Reading a minibinder interface against a DUF6894 family protein

The target is a DUF6894 family protein from Bradyrhizobium, or possibly one domain of it: MEHAARLGILELMPKYFFHVHSAKPSHDEVGEDLPDDETAWRAATRLVGEVMRDINGKFRPGQDWSLEVTNEARKPIYFITIGSRKLA

The starting design is a 92-residue minibinder with three helices: GLLEQLREFERTLNRVADRLYALIREENRAPEGENREYFEREGQEIREELEVLQKRLVELVPEVKASGSPEATRFVNDLRRDHRRVLVMASV

This is the structural model for those sequences.
Amino acid sequence: MEHAARLGILELMPKYFFHVHSAKPSHDEVGEDLPDDETAWRAATRLVGEVMRDINGKFRPGQDWSLEVTNEARKPIYFITIGSRKLA
Amino acid sequence: GLLEQLREFERTLNRVADRLYALIREENRAPEGENREYFEREGQEIREELEVLQKRLVELVPEVKASGSPEATRFVNDLRRDHRRVLVMASV
């Protein structure tokens, strides 16, 4: 009973896709099962922070970098964009 | 089988992730501009390996779905959750 209920919950979890829009875009064809939109939002913000830290300046002024989250129906539900400019 | 392929994929991904994080730490400790060509070359090599791994994962997804295996499905989901950061770095 408990084992079957856990498997049923996993089968019902929504799937979310994390797409990167940059000079070298990444289209997420695999997706990830997450319990709800709020969890997907937190995953998106965490991913953005981790990527920006890892880039360590390789994201150049004047470039844009965006993360788009779509649901299982391929409908966009979140969009995070990071722009930059050199002002002098 | 399928689970063996997934375990081998994860082992390879872990090795590439370790190289990536080691390279990031090394570059962060280096004086600005020191060994720039080395870091660029190694970074590009890792990105190319990540691209190959990402394509391989995409190829495995239909097999996981067809298997109906909750174990294989959970494996892929856990792998995605644990390595989301690394799998995206190919596009950076």
């Amino acid at each position: 009973m408990e084992h079957a209920a856990r498997l049923g919950i996993l089968e019902l979890m929504p799937k979310y896709f994390f797409h990167v829009h940059s000079a070298k875009p990444s289209h997420d064809e695999v997706g990830e099962d997450l319990p709800d939109d709020e969890t997907a939002w937190r995953a998106a913000t965490r991913l953005v922070g981790e990527v920006m830290r890892d880039i360590n300046g390789k994201f150049r002024p004047g470039q844009d970098w965006s993360l788009e989250v779509t649901n299982e129906a391929r409908k966009p539900i979140y969009f995070i964009t990071i722009g930059s400019r050199k002002l002098a | 089988g399928l689970l063996e392929q997934l375990r081998e994929f994860e082992r390879t991904l872990n090795r590439v992730a370790d190289r990536l994080y080691a390279l990031i730490r090394e570059e962060n400790r280096a004086p600005e501009g020191e060994n720039r060509e080395y870091f660029e070359r190694e970074g590009q090599e890792i990105r190319e390996e990540l691209e190959v791994l990402q394509k391989r994962l995409v190829e495995l997804v239909p097999e996981v779905k067809a298997s109906g295996s909750p174990e294989a499905t959970r494996f892929v989901n856990d792998l995605r959750r644990d390595h989301r950061r690394v799998l995206v770095m190919a596009s950076v």

The site on the target includes a helical face (L47, E50, V51, D54, I55), strand residues F18, V20 and W65, and loops that carry an acidic stretch from D28 to D33 and the N56 to K58 segment. All structures and binding effects here come from computation, not measurement. Each trial changes the parent sequence, meaning the best binder so far.

What happens with P70R+M89P? Both sit in binder helix 3, where P70 has no steady target contact and M89 rests against target D54. The modelled interface deteriorates sharply, leaving no reliable pose. Proline at 89 may disrupt the helix, but the pair hides each change's share.

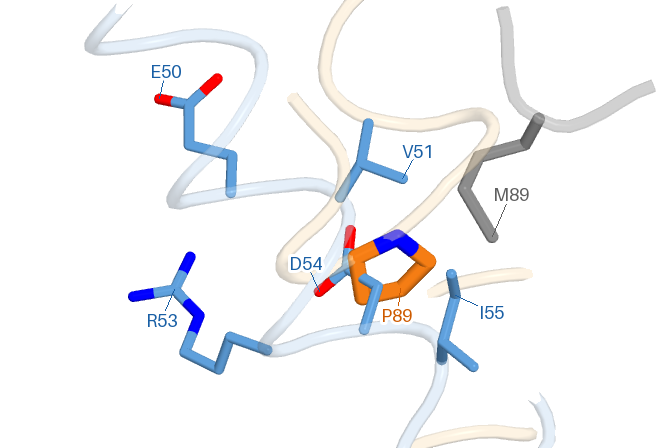
M89P laid onto the earlier pose near target E50, V51 and D54, with the old side chain gray, the new one orange and target residues blue. Each close-up shows one of several predicted models, with close polar atoms joined by dashes; some don't hold up in repeat predictions, and the text doesn't count them.

How does V58M+R85Y fare? V58, in helix 2, lies against target E29. R85, in helix 3, touches target E50 and forms a salt bridge with D54, though it also sits near the positive R53. By the model, the variant is far less likely to bind and has no dependable placement. Losing the salt bridge is one possible cause.

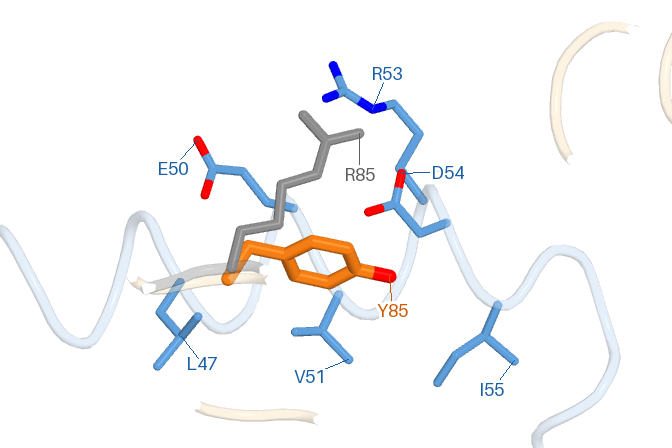
R85Y laid onto the earlier pose near target E50, R53 and D54.

What about M89H alone, replacing the methionine against target D54? The modelled interface improves, and this becomes the parent sequence. Yet H89 has no steady target contact, and binder S91 loses its backbone hydrogen bond to target S22. The contacts do not explain the gain.

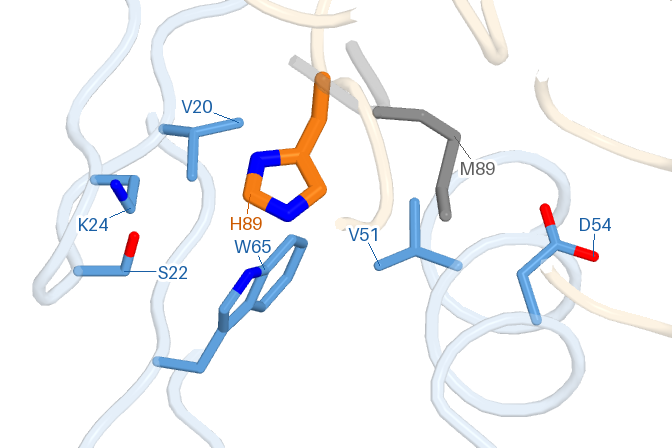
M89H with target S22, V51 and D54.

What does N77K+V88T do in helix 3? N77 touches target D33 and hydrogen bonds to its backbone. V88 nestles against target V20 and L47, with a backbone hydrogen bond involving target S26. Predicted binding becomes much less likely, and no clear pose emerges. Threonine is about valine's size, but its hydroxyl may suit these nonpolar neighbors poorly.

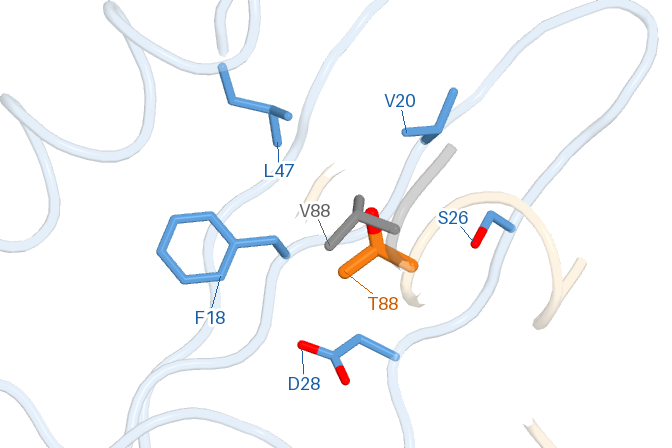
V88T laid onto the earlier pose near target V20, S26 and L47.

And V88R, at that same contact with target V20 and L47? The modelled interface deteriorates severely, with no trustworthy pose. A long, charged side chain is probably hard to accommodate in this hydrophobic patch.

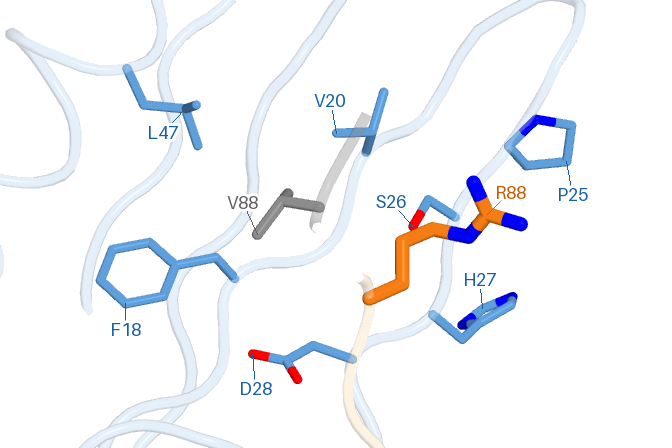
V88R laid onto the earlier pose near target F18, V20 and L47.

What follows from L57W, where a helix 2 leucine leans on target V30? The variant is less likely to bind, by the model. Tryptophan still reaches V30 and binder R85 gains target L47, but binder N77 loses target D33 and binder R80 loses V30. The larger ring may push neighboring contacts apart.

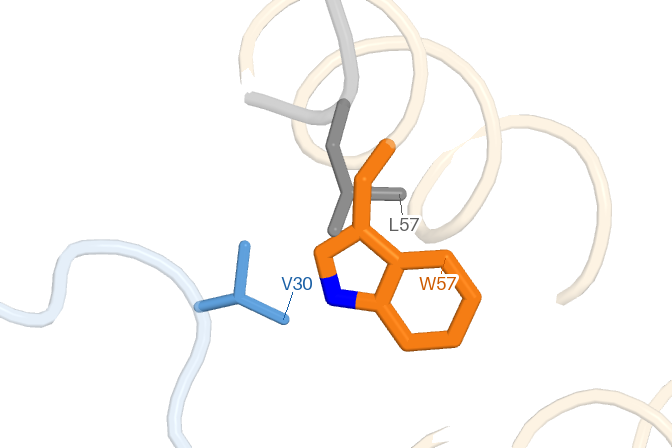
L57W with target V30.

How does N77S affect the asparagine's contact with target D33? The modelled interface deteriorates. Serine keeps the existing contacts and even adds a hydrogen bond to D33, so they offer no explanation. An extra hydrogen bond does not guarantee a better design.

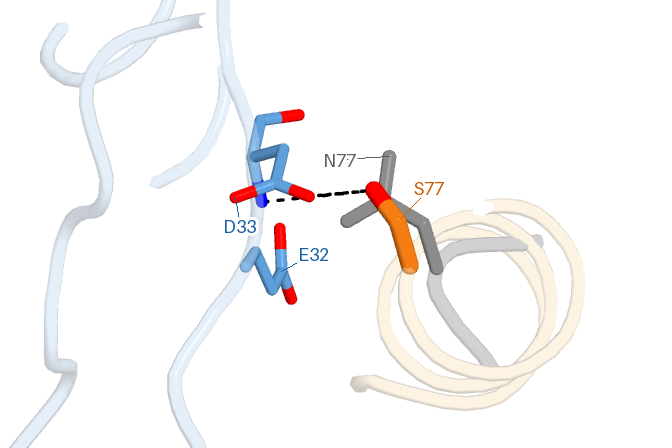
N77S with target E32 and D33.

What comes of R85L, replacing the arginine beside target E50 and D54? The model finds binding far less likely and settles on no pose. Leucine favors helices but cannot pair with an acid, which suggests that the charge matters here.

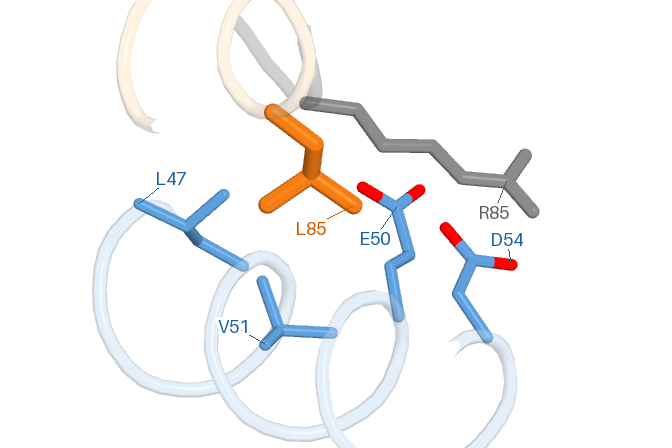
R85L laid onto the earlier pose near target L47, E50 and D54.

What does N77K do by itself, replacing the asparagine at target D33? The modelled interface improves, and the lysine is carried forward. K77 has no steady target contact, but the pose shifts. Binder Q54 now hydrogen bonds to the backbone of target H27 and E29, and binder E32 pairs with target R60. In exchange, binder N28, V61 and R80 lose contacts with target N56, V30 and D28, respectively. A positive charge near the acidic loop may favor this arrangement. Since N77K helps alone on the same parent sequence, V88T is the likely cause of the earlier pair's decline.

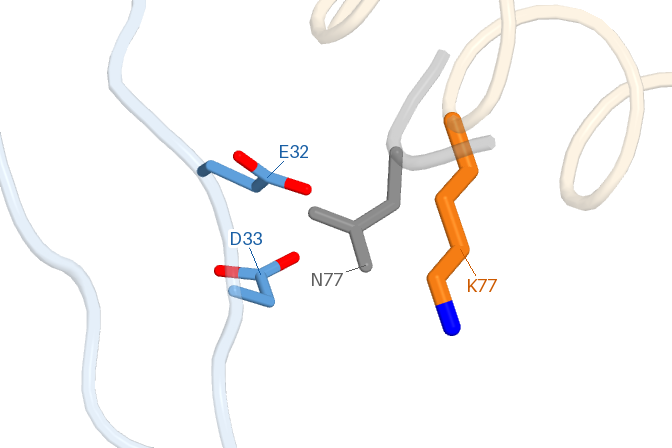
N77K with target E32 and D33.

How does N28S+R84S turn out? N28, in helix 1, only grazes target residues D54 to K58. R84, in helix 3, lies on target F18 and forms a salt bridge with target E32. The modelled interface deteriorates greatly, and no pose is convincing. R84 has more to lose, though neither change is isolated.

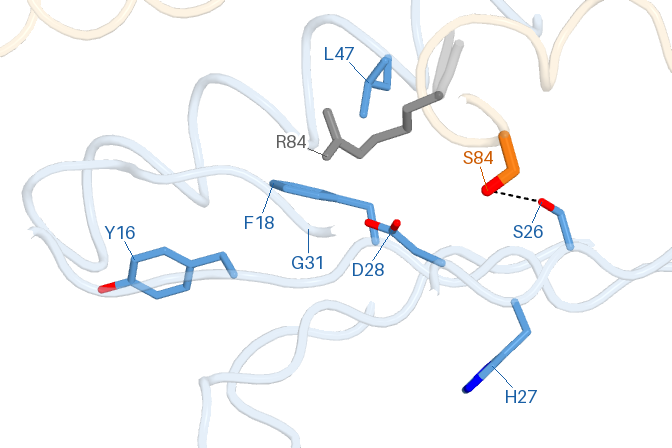
R84S with target F18, D28 and L47.

What about R85Y alone, now that R85 rests on target L47? By the model, binding is much less likely, with no reliable pose. This change could thus account for the result of V58M+R85Y. R85 has no salt bridge in this parent sequence, so its flexibility or general attraction to the acidic helix may be what counts.

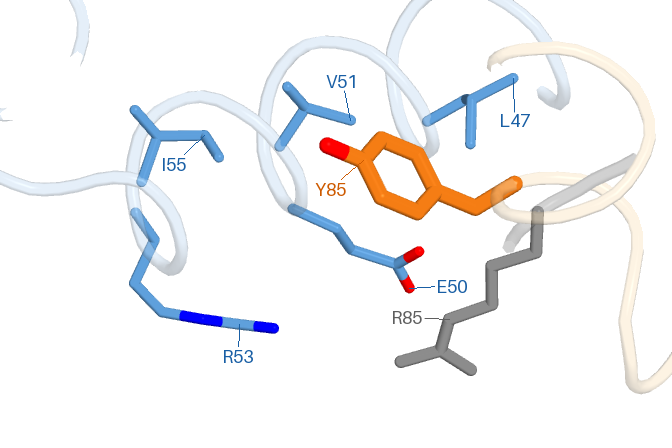
R85Y laid onto the earlier pose near target L47, E50 and V51.

Where does R80Y lead? Though close to target K15, this helix 3 arginine touches target V30, hydrogen bonds to the backbone of V30 and G31, and forms a salt bridge with D33. The modelled interface deteriorates drastically and loses its defined pose. Tyrosine probably cannot replace a positive group that donates several hydrogen bonds at once.

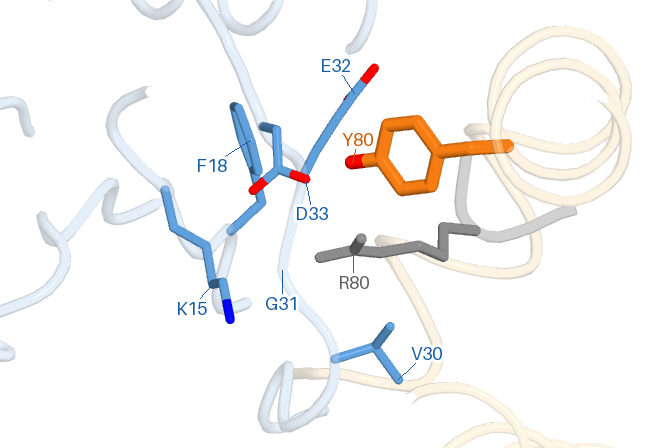
R80Y laid onto the earlier pose near target V30, G31 and D33.

What is the effect of N28R+V92E? N28 skims target D54 to K58, while the terminal V92 sits against target I55 and W65 and makes backbone hydrogen bonds with K24 and K58. The variant is far less likely to bind, by the model, and its placement is uncertain. Glutamate may be unwelcome on nonpolar residues, or arginine may repel target K58.

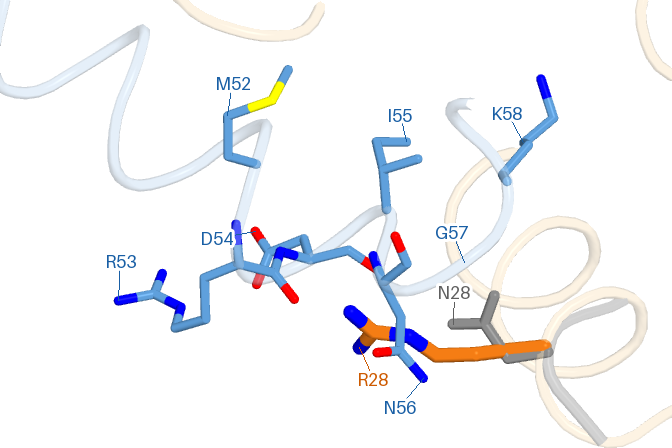
N28R laid onto the earlier pose near target D54, N56 and K58.

How does E40Y fare in helix 2, where the glutamate forms a salt bridge with target K24? The modelled interface deteriorates. Tyrosine lies against K24, and binder N28 gains a hydrogen bond to the backbone of target I55, but these apparently do not make up for the lost negative charge.

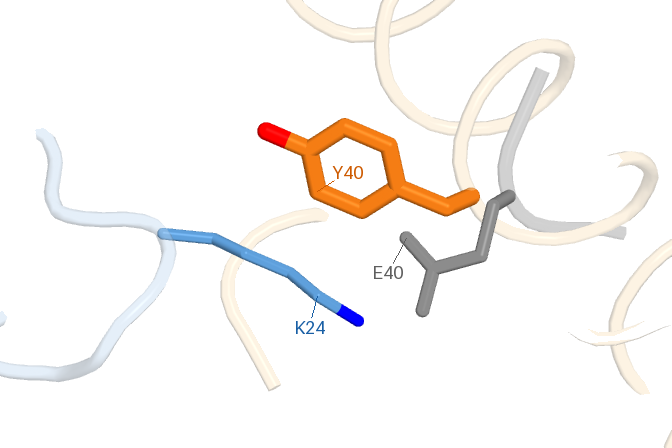
E40Y with target K24.

What happens with N28I+H89M? N28 still only brushes the target. H89, in the current pose, touches target E50, V51 and D54 and hydrogen bonds to D54. The model makes binding more likely, so both changes enter the parent sequence. I28 lies along target N56, G57 and K58, and the restored M89 covers V51, D54 and I55. Binder Y21 gains a hydrogen bond to target D54 and binder I24 reaches K58, while binder R80 and S91 give up some hydrogen bonds. Better nonpolar packing is a plausible reason, but neither change can be credited alone.

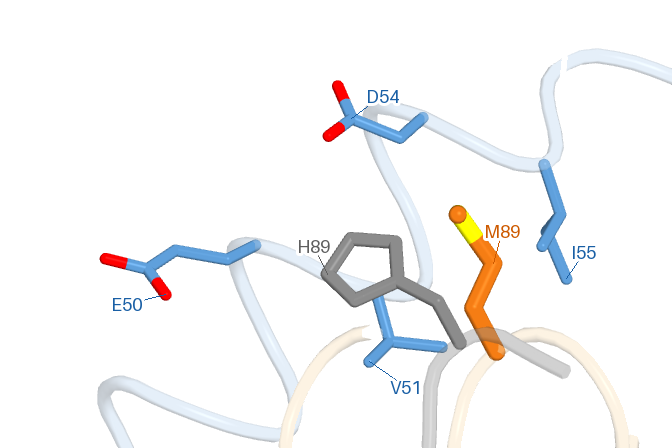
H89M with target E50, V51, D54 and I55.

What does E40D do, with E40 now at the fringe of target K24? The modelled interface is essentially unchanged, and the parent sequence stays. Aspartate keeps the charge and the same faint contact, so the shortening seems unimportant.

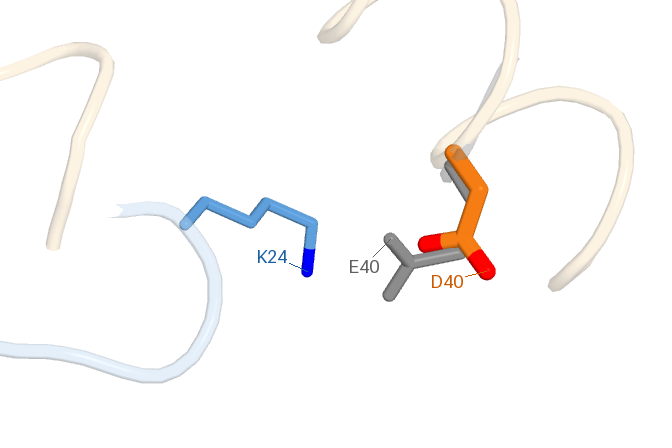
E40D with target K24.

And K55Y, at a helix 2 lysine that scarcely reaches target E29? Binding is about as likely as before, by the model, and the change is not kept. Tyrosine does rest on E29, but that added packing may merely offset the loss of a positive charge near an acid.

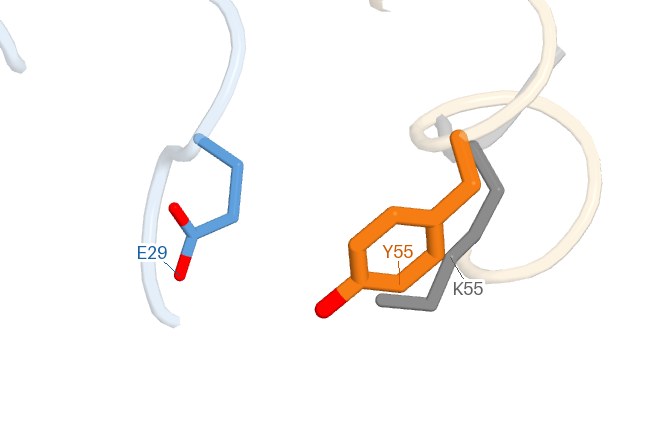
K55Y with target E29.

How does R85I fare, with R85 now touching target L47 and E50 and again paired with D54? The modelled interface deteriorates sharply. The binder takes a different pose, in which I85 has no steady target contact. Like leucine and tyrosine, isoleucine lacks the charge and flexible reach that seem to suit this position.

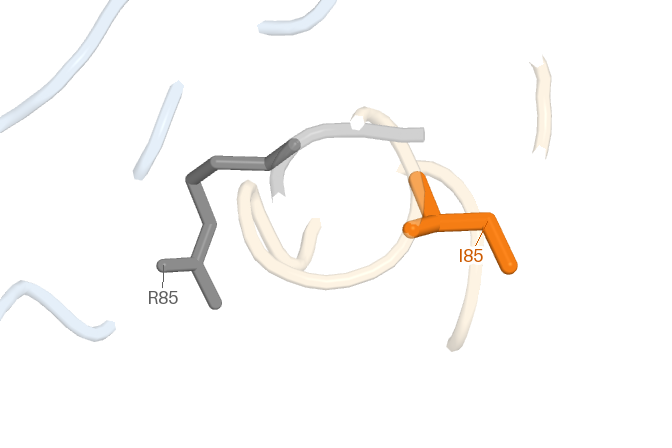
R85I with the old binder laid onto the new pose, and no target residue close enough to draw.

What results from V58T+R84K? V58 rests on target E29. R84 lies on target F18 and L47, forms salt bridges with D28 and E32, and hydrogen bonds to the G31 backbone. The modelled interface holds about level, and the parent sequence is retained. T58 only grazes target E29 and V30. K84 keeps F18, L47 and E32 but loses D28 and G31, while binder R80 regains a hydrogen bond to the V30 backbone. Lysine appears to preserve the essentials, a long nonpolar stem and a positive tip.

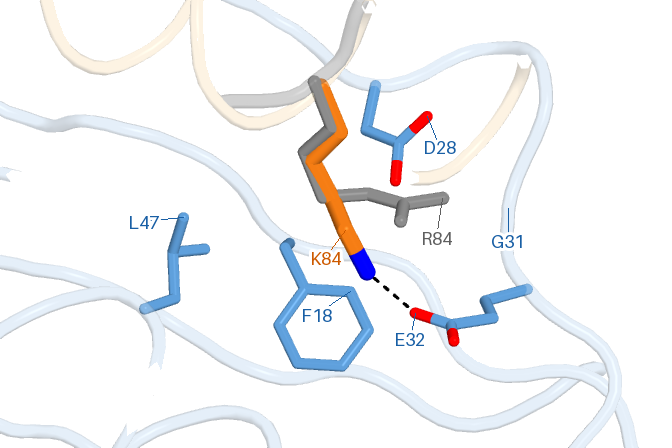
R84K with target F18, D28, E32 and L47.

The best design overall carries N28I and N77K, with position 89 back at methionine. It has a confidently predicted interface and, by the model, is far more likely to bind than the starting design: GLLEQLREFERTLNRVADRLYALIREEIRAPEGENREYFEREGQEIREELEVLQKRLVELVPEVKASGSPEATRFVKDLRRDHRRVLVMASV

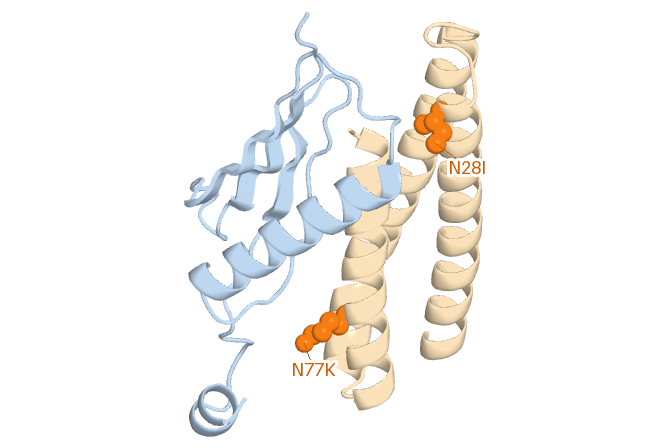
The final complex, with the target pale blue, the binder pale orange and side chains that differ from the start as orange spheres.

So what does this target want? The predictions favor a binder whose helix 3 offers long, positive side chains to the target's acids: arginine at 80 for D33 and the nearby backbone, arginine or perhaps lysine at 84 for E32 and F18, and arginine at 85 for E50 and D54. They also prefer lysine at 77, despite its lack of steady contact.

Beside these charges, the predictions favor nonpolar packing. Binder V88 sits among target V20, L47, V51 and W65, and binder V92 meets I55 and W65. Binder I28 and M89, supported as a pair, cover the target's N56 to K58 loop and the adjoining helix. Helix 2 adds Q54 against the target's loop backbone and L57 against its V30. The predictions argue against uncharged replacements at binder positions 80 and 85, polar or charged side chains at 88, tryptophan at 57, serine at 77 and tyrosine in place of the acid at 40.